Biochemist: The target is an ArsR family transcriptional regulator from Gammaproteobacteria: MAIDKVMSEHQRLSILLALGAMNGYQTNDSMLQSACAAYGHTMSNDRVLSHLAWLKEQGLVSLESNGAYTMATLSGRGQDVSNGMATCPGVKKPRAK

The starting design is an antibody Fv, numbered sequentially along each chain: VH: QVQLQESGPGLVKPSETLSLTCTVSGFSISKGLWHWVRQAPGKGLEWLGVILPGGYTNYNTPFTSRLTISVDTSKNQFSLKLSSVTAADTAVYYCARQLQNYLAHWGQGTLVTVSS VL: EIVLTQSPDFQSVTPKEKVTITCRASQSVGNFLHWYQQKPDQSPKLLIKHASTLESGIPSRFSGSGSGTDFTLTINSLEAEDAATYYCQQGNFFPFTFGQGTKLEIK

This is the structural model for those sequences.
């Protein structure tokens, strides 16, 4: 339980960081799965979609789905959380560079 | 306006390490996704790997034990090292920048020949 | 990994004719399938992104279609400068993969 909470917090941050690295701050769920794996966070696609739904409810991303894939876009608040300019319980605080 | 240019030795001996550098201008290397792709003479394109902001990498499976991609932010460069090369590693090596899900900007390519 | 299979491998074509190149993915890639043109001794050049969106500066005689696993690049009214090798690439997730290429020559 405690390990799961810590893992979820890191996984959510990696999603926000991956979106921040994309041109236009958006990409699809499967690319996020691949980018997060490169950050050291291997997740099932279902886990990525679950995190995206959670992040949307916090106002950190917006989502568009067409039945085949989900596009995620980083919000201004989501970017601030990813950079440490804001905080969101359930998202890991980024370290200073 | 983003420009990429590969540089490095064109001849490498078998069993040694192939080392290439990609110099990026017009964009900060710390903010993008940067790729290496190669093409053996007369053959198709082969994806080698990518480096993400923060120095994280993803390598194509056949290369995981031999490939290192790294970044030098002070020079706005990223590099490729491929250890224990053989003649099968003779190819034109390209660096490229990812936009969204495609490779939008490519270097000119540099031929590396593995020969004694 | 996602395997992309192009057809044909090679085609010799007459100017002004229509050319069709296909790319089949071993599993769905949504619309994250892209097309590149490579002329001899040049780096690849992006033609079409996201299956059907023409890249800026690419002539309108090029078009793309498809989604999921079956994709097509079409050149309507082939020009001499279109002699090149064409590659499809999936960008749905890493590792990125390319088709084996289709070489077009002008008769």
């Amino acid at each position: 339980m405690a390990i799961d909470k810590v893992m979820s917090e890191h996984q959510r941050l990696s999603i926000l960081l991956a979106l921040g690295a994309m041109n236009g701050y958006q990409t699809n769920d499967s690319m996020l799965q691949s980018a997060c794996a490169a950050y050291g966070h291997t997740m099932s696609n279902d886990r990525v979609l679950s995190h995206l739904a959670w992040l949307k409810e916090q106002g950190l991303v917006s989502l568009e789905s067409n039945g085949a894939y989900t596009m995620a876009t980083l919000s201004g608040r989501g970017q601030d959380v990813s950079n440490g300019m804001a905080t969101c319980p359930g998202v890991k605080k980024p370290r200073a560079k | 306006q983003v420009q990429l240019q590969e540089s490095g030795p064109g001849l490498v001996k078998p069993s040694e390490t192939l080392s290439l550098t990609c110099t990026v201008s017009g964009f900060s290397i710390s903010k993008g996704l940067w790729h290496w792709v190669r093409q053996a003479p007369g053959k198709g394109l082969e994806w080698l790997g990518v480096i993400l902001p923060g120095g994280y990498t993803n390598y194509n499976t056949p290369f995981t034990s031999r490939l290192t991609i790294s970044v030098d932010t002070s020079k706005n460069q990223f590099s490729l090292k491929l250890s224990s090369v053989t003649a099968a590693d003779t190819a034109v090596y390209y660096c490229a920048r990812q936009l969204q899900n495609y490779l939008a900007h490519w270097g000119q390519g540099t031929l590396v020949t593995v020969s004694s | 990994e996602i395997v992309l299979t192009q057809s044909p491998d090679f085609q010799s074509v007459t100017p002004k004719e229509k050319v069709t190149i296909t790319c089949r993915a071993s599993q769905s890639v949504g619309n994250f399938l892209h097309w590149y043109q490579q002329k001899p001794d040049q780096s690849p050049k992006l033609l079409i992104k996201h299956a059907s969106t023409l890249e800026s500066g690419i002539p309108s005689r090029f078009s793309g279609s498809g989604s999921g696993t079956d994709f097509t690049l079409t050149i309507n009214s082939l020009e001499a400068e279109d002699a090149a090798t064409y590659y499809c690439q999936q960008g749905n997730f890493f590792p990125f993969t390319f088709g084996q290429g289709t070489k077009l020559e002008i008769k």

How does it sit?

Structural biologist: All structures and outcomes here are computed, not measured, so real binding may differ. Heavy-chain Leu33 and Pro53 lie around target Ala21, while heavy-chain Leu52 and Tyr56 meet the target helix carrying Tyr39. Heavy-chain Asn101 hydrogen-bonds to target Thr27 and Asn28. Light-chain CDR-L3 runs along target Ser30, Met31 and Ser34, and CDR-L1 faces target Tyr69.

Biochemist: What does heavy-chain Leu52Phe do?

Structural biologist: The predicted effect is negative. This CDR-H2 leucine rests against Ala35, Ala38 and Tyr39 on the target helix, and with phenylalanine there is no reliable placement of the antibody. A larger, rigid ring may fit that surface poorly. The starting design remains the incumbent.

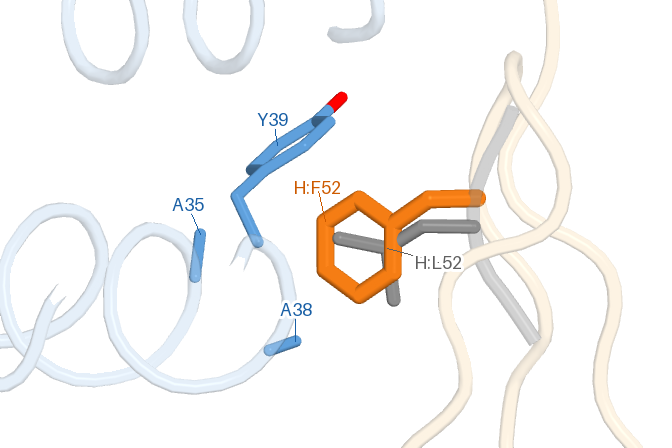
Heavy-chain Leu52Phe beside target Ala35, Ala38 and Tyr39, with the old side chain gray, the new one orange and target residues blue. Only one of the repeated predictions is pictured each time, with dashes for its possible hydrogen bonds; the text counts only contacts that most of the models share.

Biochemist: And heavy-chain Pro53Leu with light-chain Phe93Leu?

Structural biologist: That candidate is strongly disfavored by the calculation. The proline touches target Ala21 and the phenylalanine target Ser30, but the substituted complex is too uncertain to read. Proline restricts the backbone and may help shape CDR-H2, though either substitution could be responsible.

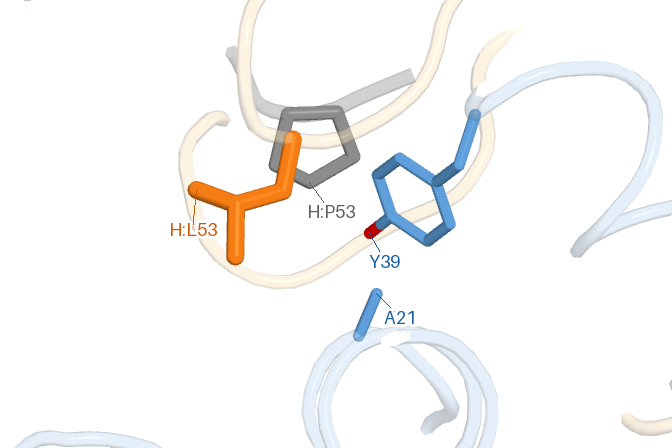
Heavy-chain Pro53Leu with target Ala21 and Tyr39.

Biochemist: What about heavy-chain Tyr56Phe plus light-chain Phe94His?

Structural biologist: The predicted effect is strongly negative. The first removes a hydroxyl from the ring against target Tyr39. The second puts a smaller, more polar ring where phenylalanine covers target Met31 and Ser34, with a backbone hydrogen bond to the latter. No dependable arrangement emerges, and I cannot separate their contributions.

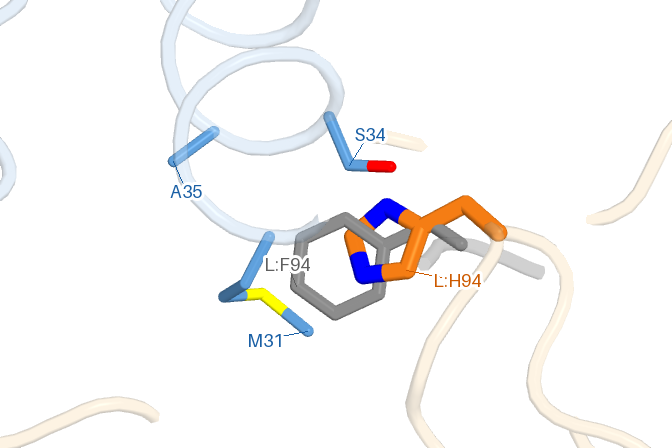
Light-chain Phe94His, overlaid on the earlier design's pose, with target Met31, Ser34 and Ala35.

Biochemist: How does light-chain Asn92His fare?

Structural biologist: It is disfavored. This CDR-L3 asparagine hydrogen-bonds to target Asn28 and Ser30, with backbone bonds to Ser30 and Met31 as well. The candidate's docking is uncertain, but a histidine ring probably cannot reproduce the compact amide's donor and acceptor geometry.

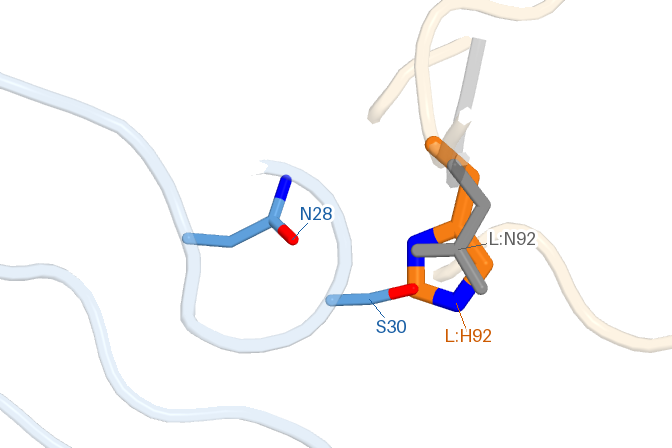
Light-chain Asn92His near target Asn28 and Ser30.

Biochemist: What happens with heavy-chain Leu33Asn?

Structural biologist: The calculation disfavors it heavily. The CDR-H1 leucine nestles against target Ala21 and Met22, whereas asparagine yields no trustworthy complex. Those nonpolar side chains offer an amide no hydrogen-bond partners, which may explain the loss.

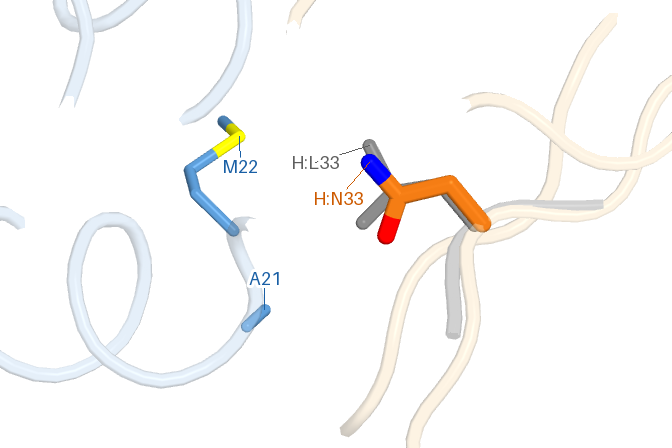
Heavy-chain Leu33Asn, overlaid on the earlier design's pose, with target Ala21 and Met22.

Biochemist: And heavy-chain Tyr56Lys?

Structural biologist: Its predicted effect is negative. The CDR-H2 tyrosine lies against target Tyr39, and where lysine would sit is unresolved. A flexible, charged side chain is plausibly a poor replacement for a broad aromatic face.

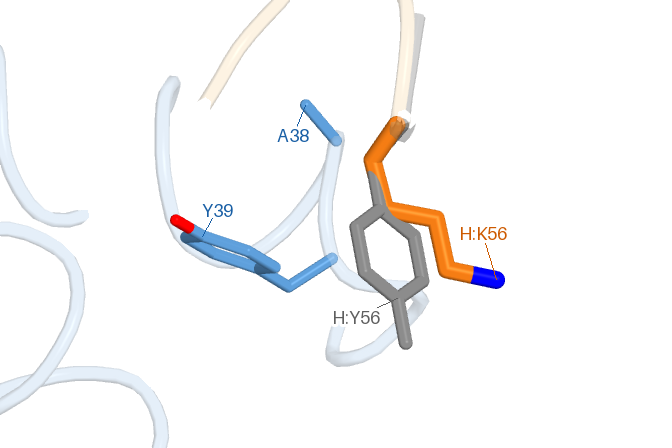
Heavy-chain Tyr56Lys beside target Ala38 and Tyr39.

Biochemist: What about light-chain Asn31Ile?

Structural biologist: The predicted effect is strongly positive, and this candidate becomes the incumbent. Both residues contact Tyr69 in a target loop, so the partner stays the same while the chemistry changes. Isoleucine's branched hydrocarbon probably suits that ring better, and it costs less to remove from water than an amide does.

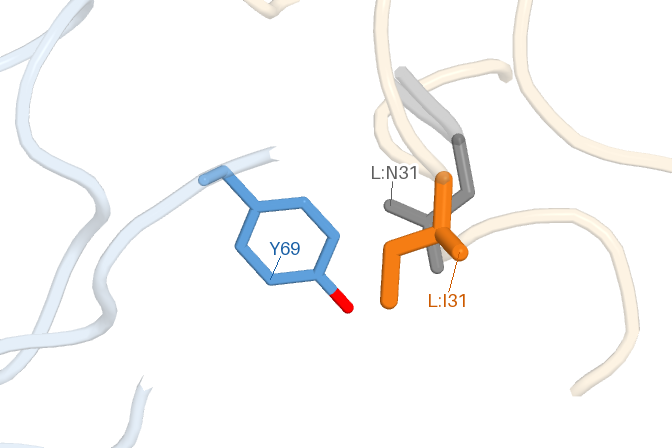
Light-chain Asn31Ile next to target Tyr69.

Biochemist: On that background, what does heavy-chain Leu33His do?

Structural biologist: It is strongly disfavored. Leucine's packing against target Ala21 and Met22 gives way to a complex that cannot be modelled with confidence. As with asparagine, I suspect a polar group is unwelcome on this hydrophobic patch, though shape may matter too.

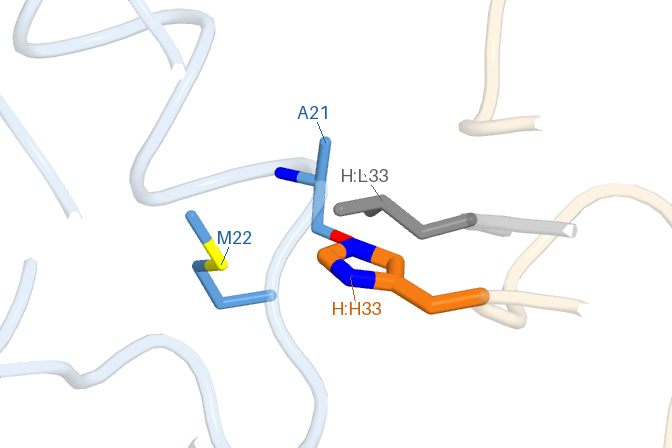
Heavy-chain Leu33His with target Ala21 and Met22.

Biochemist: How about heavy-chain Gln98Phe together with light-chain Gly30Asn?

Structural biologist: The calculation favors the pair, and both join the incumbent. In CDR-H3, glutamine only grazes target Met22 and Met31, whereas phenylalanine settles against both, and methionine's flexible, sulfur-bearing chain generally pairs well with aromatic rings. In CDR-L1, asparagine makes fuller contact with target Tyr69 than glycine does. Elsewhere, light-chain Asn92 regains hydrogen bonds to target Ser30 that the previous incumbent lacks, while light-chain Phe32 loses touch with target Met71. Better-filled space may explain the gain, but neither substitution can be credited alone.

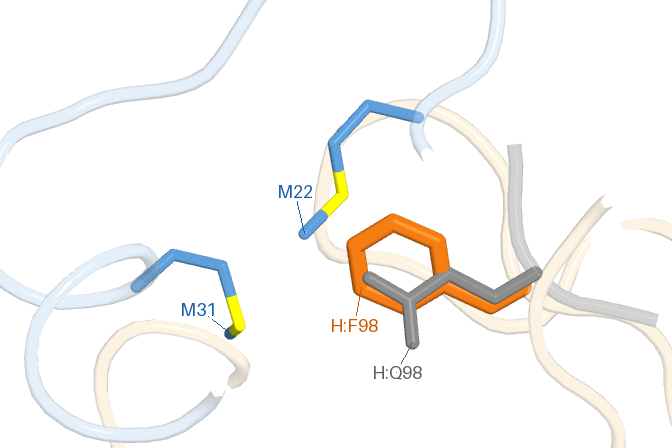
Heavy-chain Gln98Phe beside target Met22 and Met31.

Biochemist: What of heavy-chain Leu52Tyr with light-chain Phe96Thr?

Structural biologist: They have a large negative predicted effect. Tyrosine adds bulk where leucine meets target Ala35, Ala38 and Tyr39, and threonine takes a ring away from target Met31. Crowding and lost packing are both plausible, but there is no reliable structure to show either.

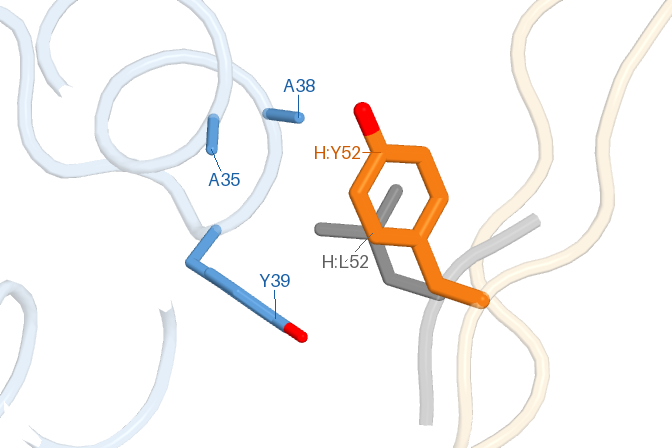
Heavy-chain Leu52Tyr with target Ala35, Ala38 and Tyr39.

Biochemist: And heavy-chain Leu33Gly with light-chain Asn30Asp?

Structural biologist: This candidate is heavily disfavored, and its position on the target is unclear. Glycine removes the side chain covering target Ala21 and Met22, while aspartate brings a charge to the contact with target Tyr69. The other results at heavy-chain position 33 make glycine a suspect, without clearing aspartate.

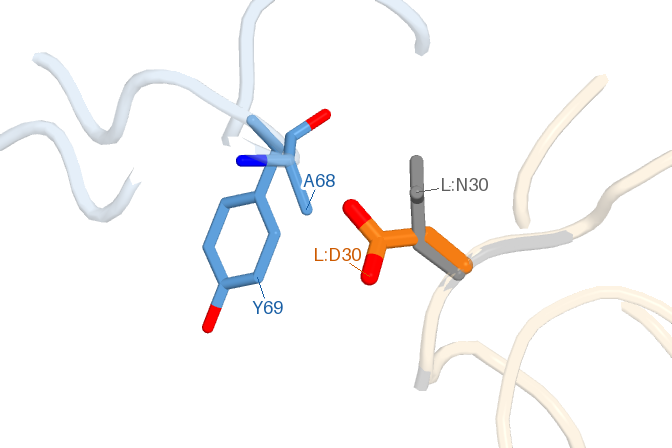
Light-chain Asn30Asp, overlaid on the earlier design's pose, with target Ala68 and Tyr69.

Biochemist: What does light-chain Phe93Lys do?

Structural biologist: The predicted effect is positive, so lysine is carried forward. In the previous incumbent, phenylalanine leans on target Ser30 and Gln33, whereas lysine merely brushes target Ser30, Met31 and Ser34. Light-chain Phe32 also recovers its contact with target Met71. Lysine's own contacts do not explain the gain; perhaps these polar surroundings suit a well-hydrated side chain.

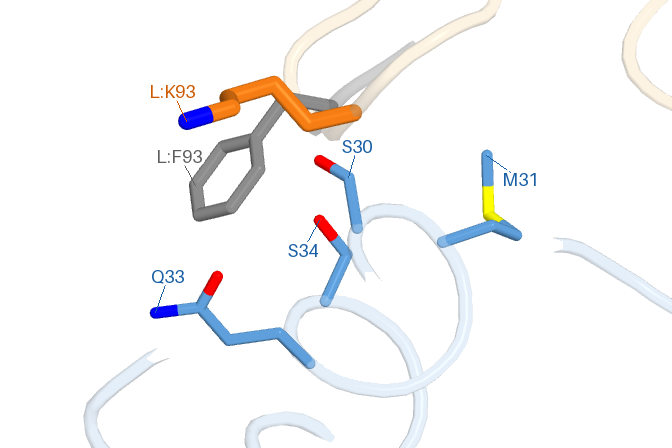
Light-chain Phe93Lys near target Ser30, Met31, Gln33 and Ser34.

Biochemist: How does heavy-chain Leu99Phe compare?

Structural biologist: The predicted effect is about neutral, and the incumbent keeps leucine. Either CDR-H3 residue rests against Asn23 in a target loop. That small polar partner may have little more to offer a larger hydrophobic group.

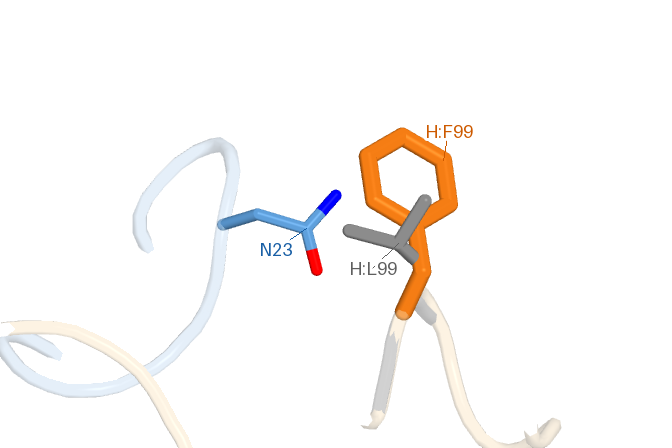
Heavy-chain Leu99Phe next to target Asn23.

Biochemist: And heavy-chain Tyr56Leu?

Structural biologist: It is strongly disfavored by the calculation. Leucine still reaches target Tyr39, as tyrosine does, so no lost partner accounts for the drop. Taken with the lysine result, this suggests that tyrosine's flat ring, its hydroxyl or both matter here.

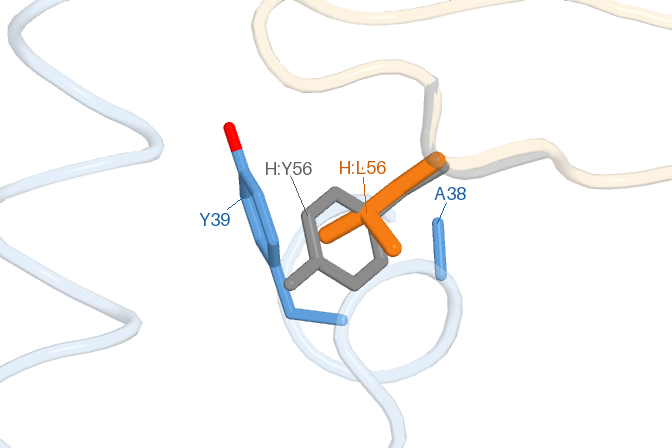
Heavy-chain Tyr56Leu beside target Ala38 and Tyr39.

Biochemist: What does light-chain Asn92His do in the present incumbent?

Structural biologist: Here the predicted effect is strongly negative. Histidine presses against target Ser30 and keeps hydrogen bonds to it, but the bond to target Asn28 and the backbone pairing with target Met31 disappear. Light-chain Phe32 also parts from target Met71. Asparagine seems to link the target's strand and helix in a way the bulkier ring cannot.

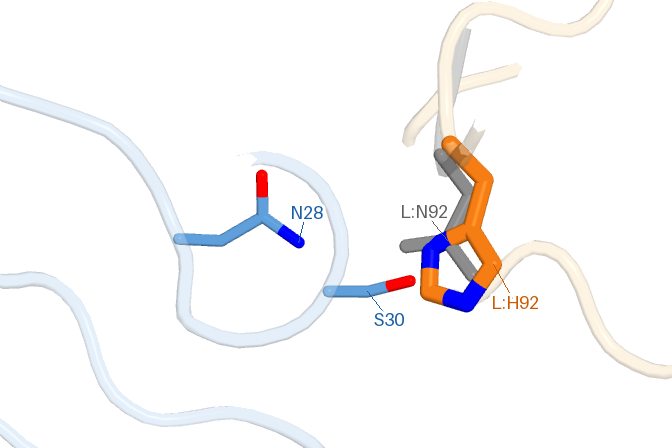
Light-chain Asn92His with target Asn28 and Ser30.

Biochemist: What about light-chain Phe32Thr with light-chain Phe94Tyr?

Structural biologist: The calculation strongly disfavors them and gives no convincing placement. Threonine is probably too short to span target Asn28, Tyr69 and Met71 as phenylalanine does. Tyrosine adds a hydroxyl near target Met31 and Ser34, where it may lack room or a partner. Either could cause the loss.

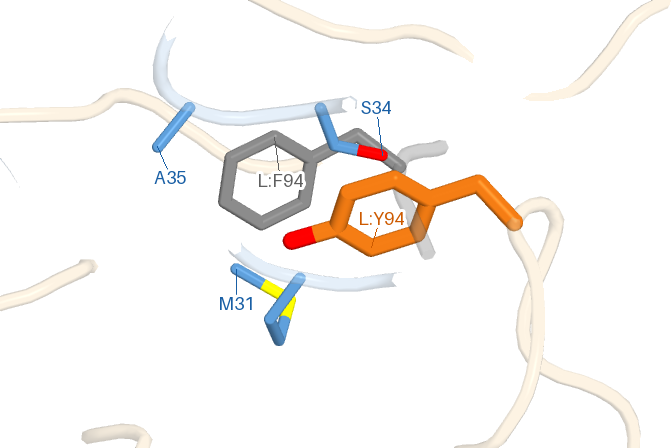
Light-chain Phe94Tyr near target Met31, Ser34 and Ala35.

Biochemist: Which design comes out best overall?

Structural biologist: The incumbent carrying heavy-chain Gln98Phe and light-chain Gly30Asn, Asn31Ile and Phe93Lys. It is strongly favored over the start, and its interface is predicted with confidence.

Its sequence is: VH: QVQLQESGPGLVKPSETLSLTCTVSGFSISKGLWHWVRQAPGKGLEWLGVILPGGYTNYNTPFTSRLTISVDTSKNQFSLKLSSVTAADTAVYYCARFLQNYLAHWGQGTLVTVSS VL: EIVLTQSPDFQSVTPKEKVTITCRASQSVNIFLHWYQQKPDQSPKLLIKHASTLESGIPSRFSGSGSGTDFTLTINSLEAEDAATYYCQQGNKFPFTFGQGTKLEIK

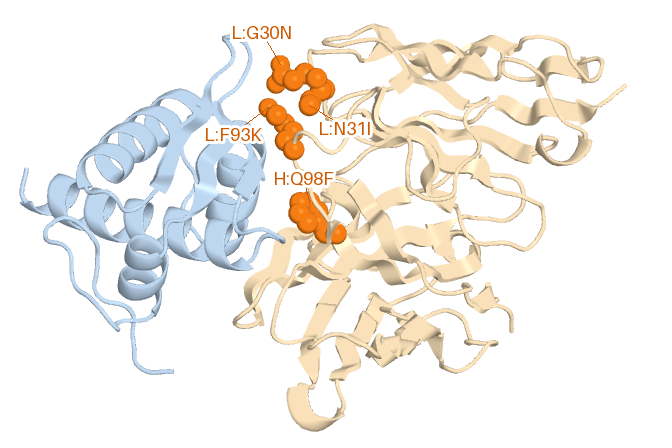
The whole final complex, with the target pale blue, the binder pale orange and side chains that differ from the start as orange spheres.

Biochemist: So what does this target want from a binder?

Structural biologist: The predictions favor well-fitted nonpolar packing around a hydrogen-bonded center. Target Tyr69 prefers isoleucine to asparagine at light-chain 31, flanked by light-chain Asn30 and Phe32. Target Met22 and Met31 meet heavy-chain Phe98, and light-chain Phe94 and Phe96 also cover Met31, although the evidence for these phenylalanines and Asn30 comes only from paired substitutions. On the heavy chain, the calculation favors leucine at 33 against target Ala21 and Met22, leucine at 52 against the helix, and tyrosine at 56 against target Tyr39. Light-chain Asn92 supplies the polar center around target Asn28, along with heavy-chain Asn101, which no candidate varies.

Light-chain 93 does better with lysine than phenylalanine, and heavy-chain 99 accepts leucine or phenylalanine. The predictions argue against polar residues at heavy-chain 33, aromatic bulk at heavy-chain 52, lysine or leucine at heavy-chain 56, and histidine at light-chain 92.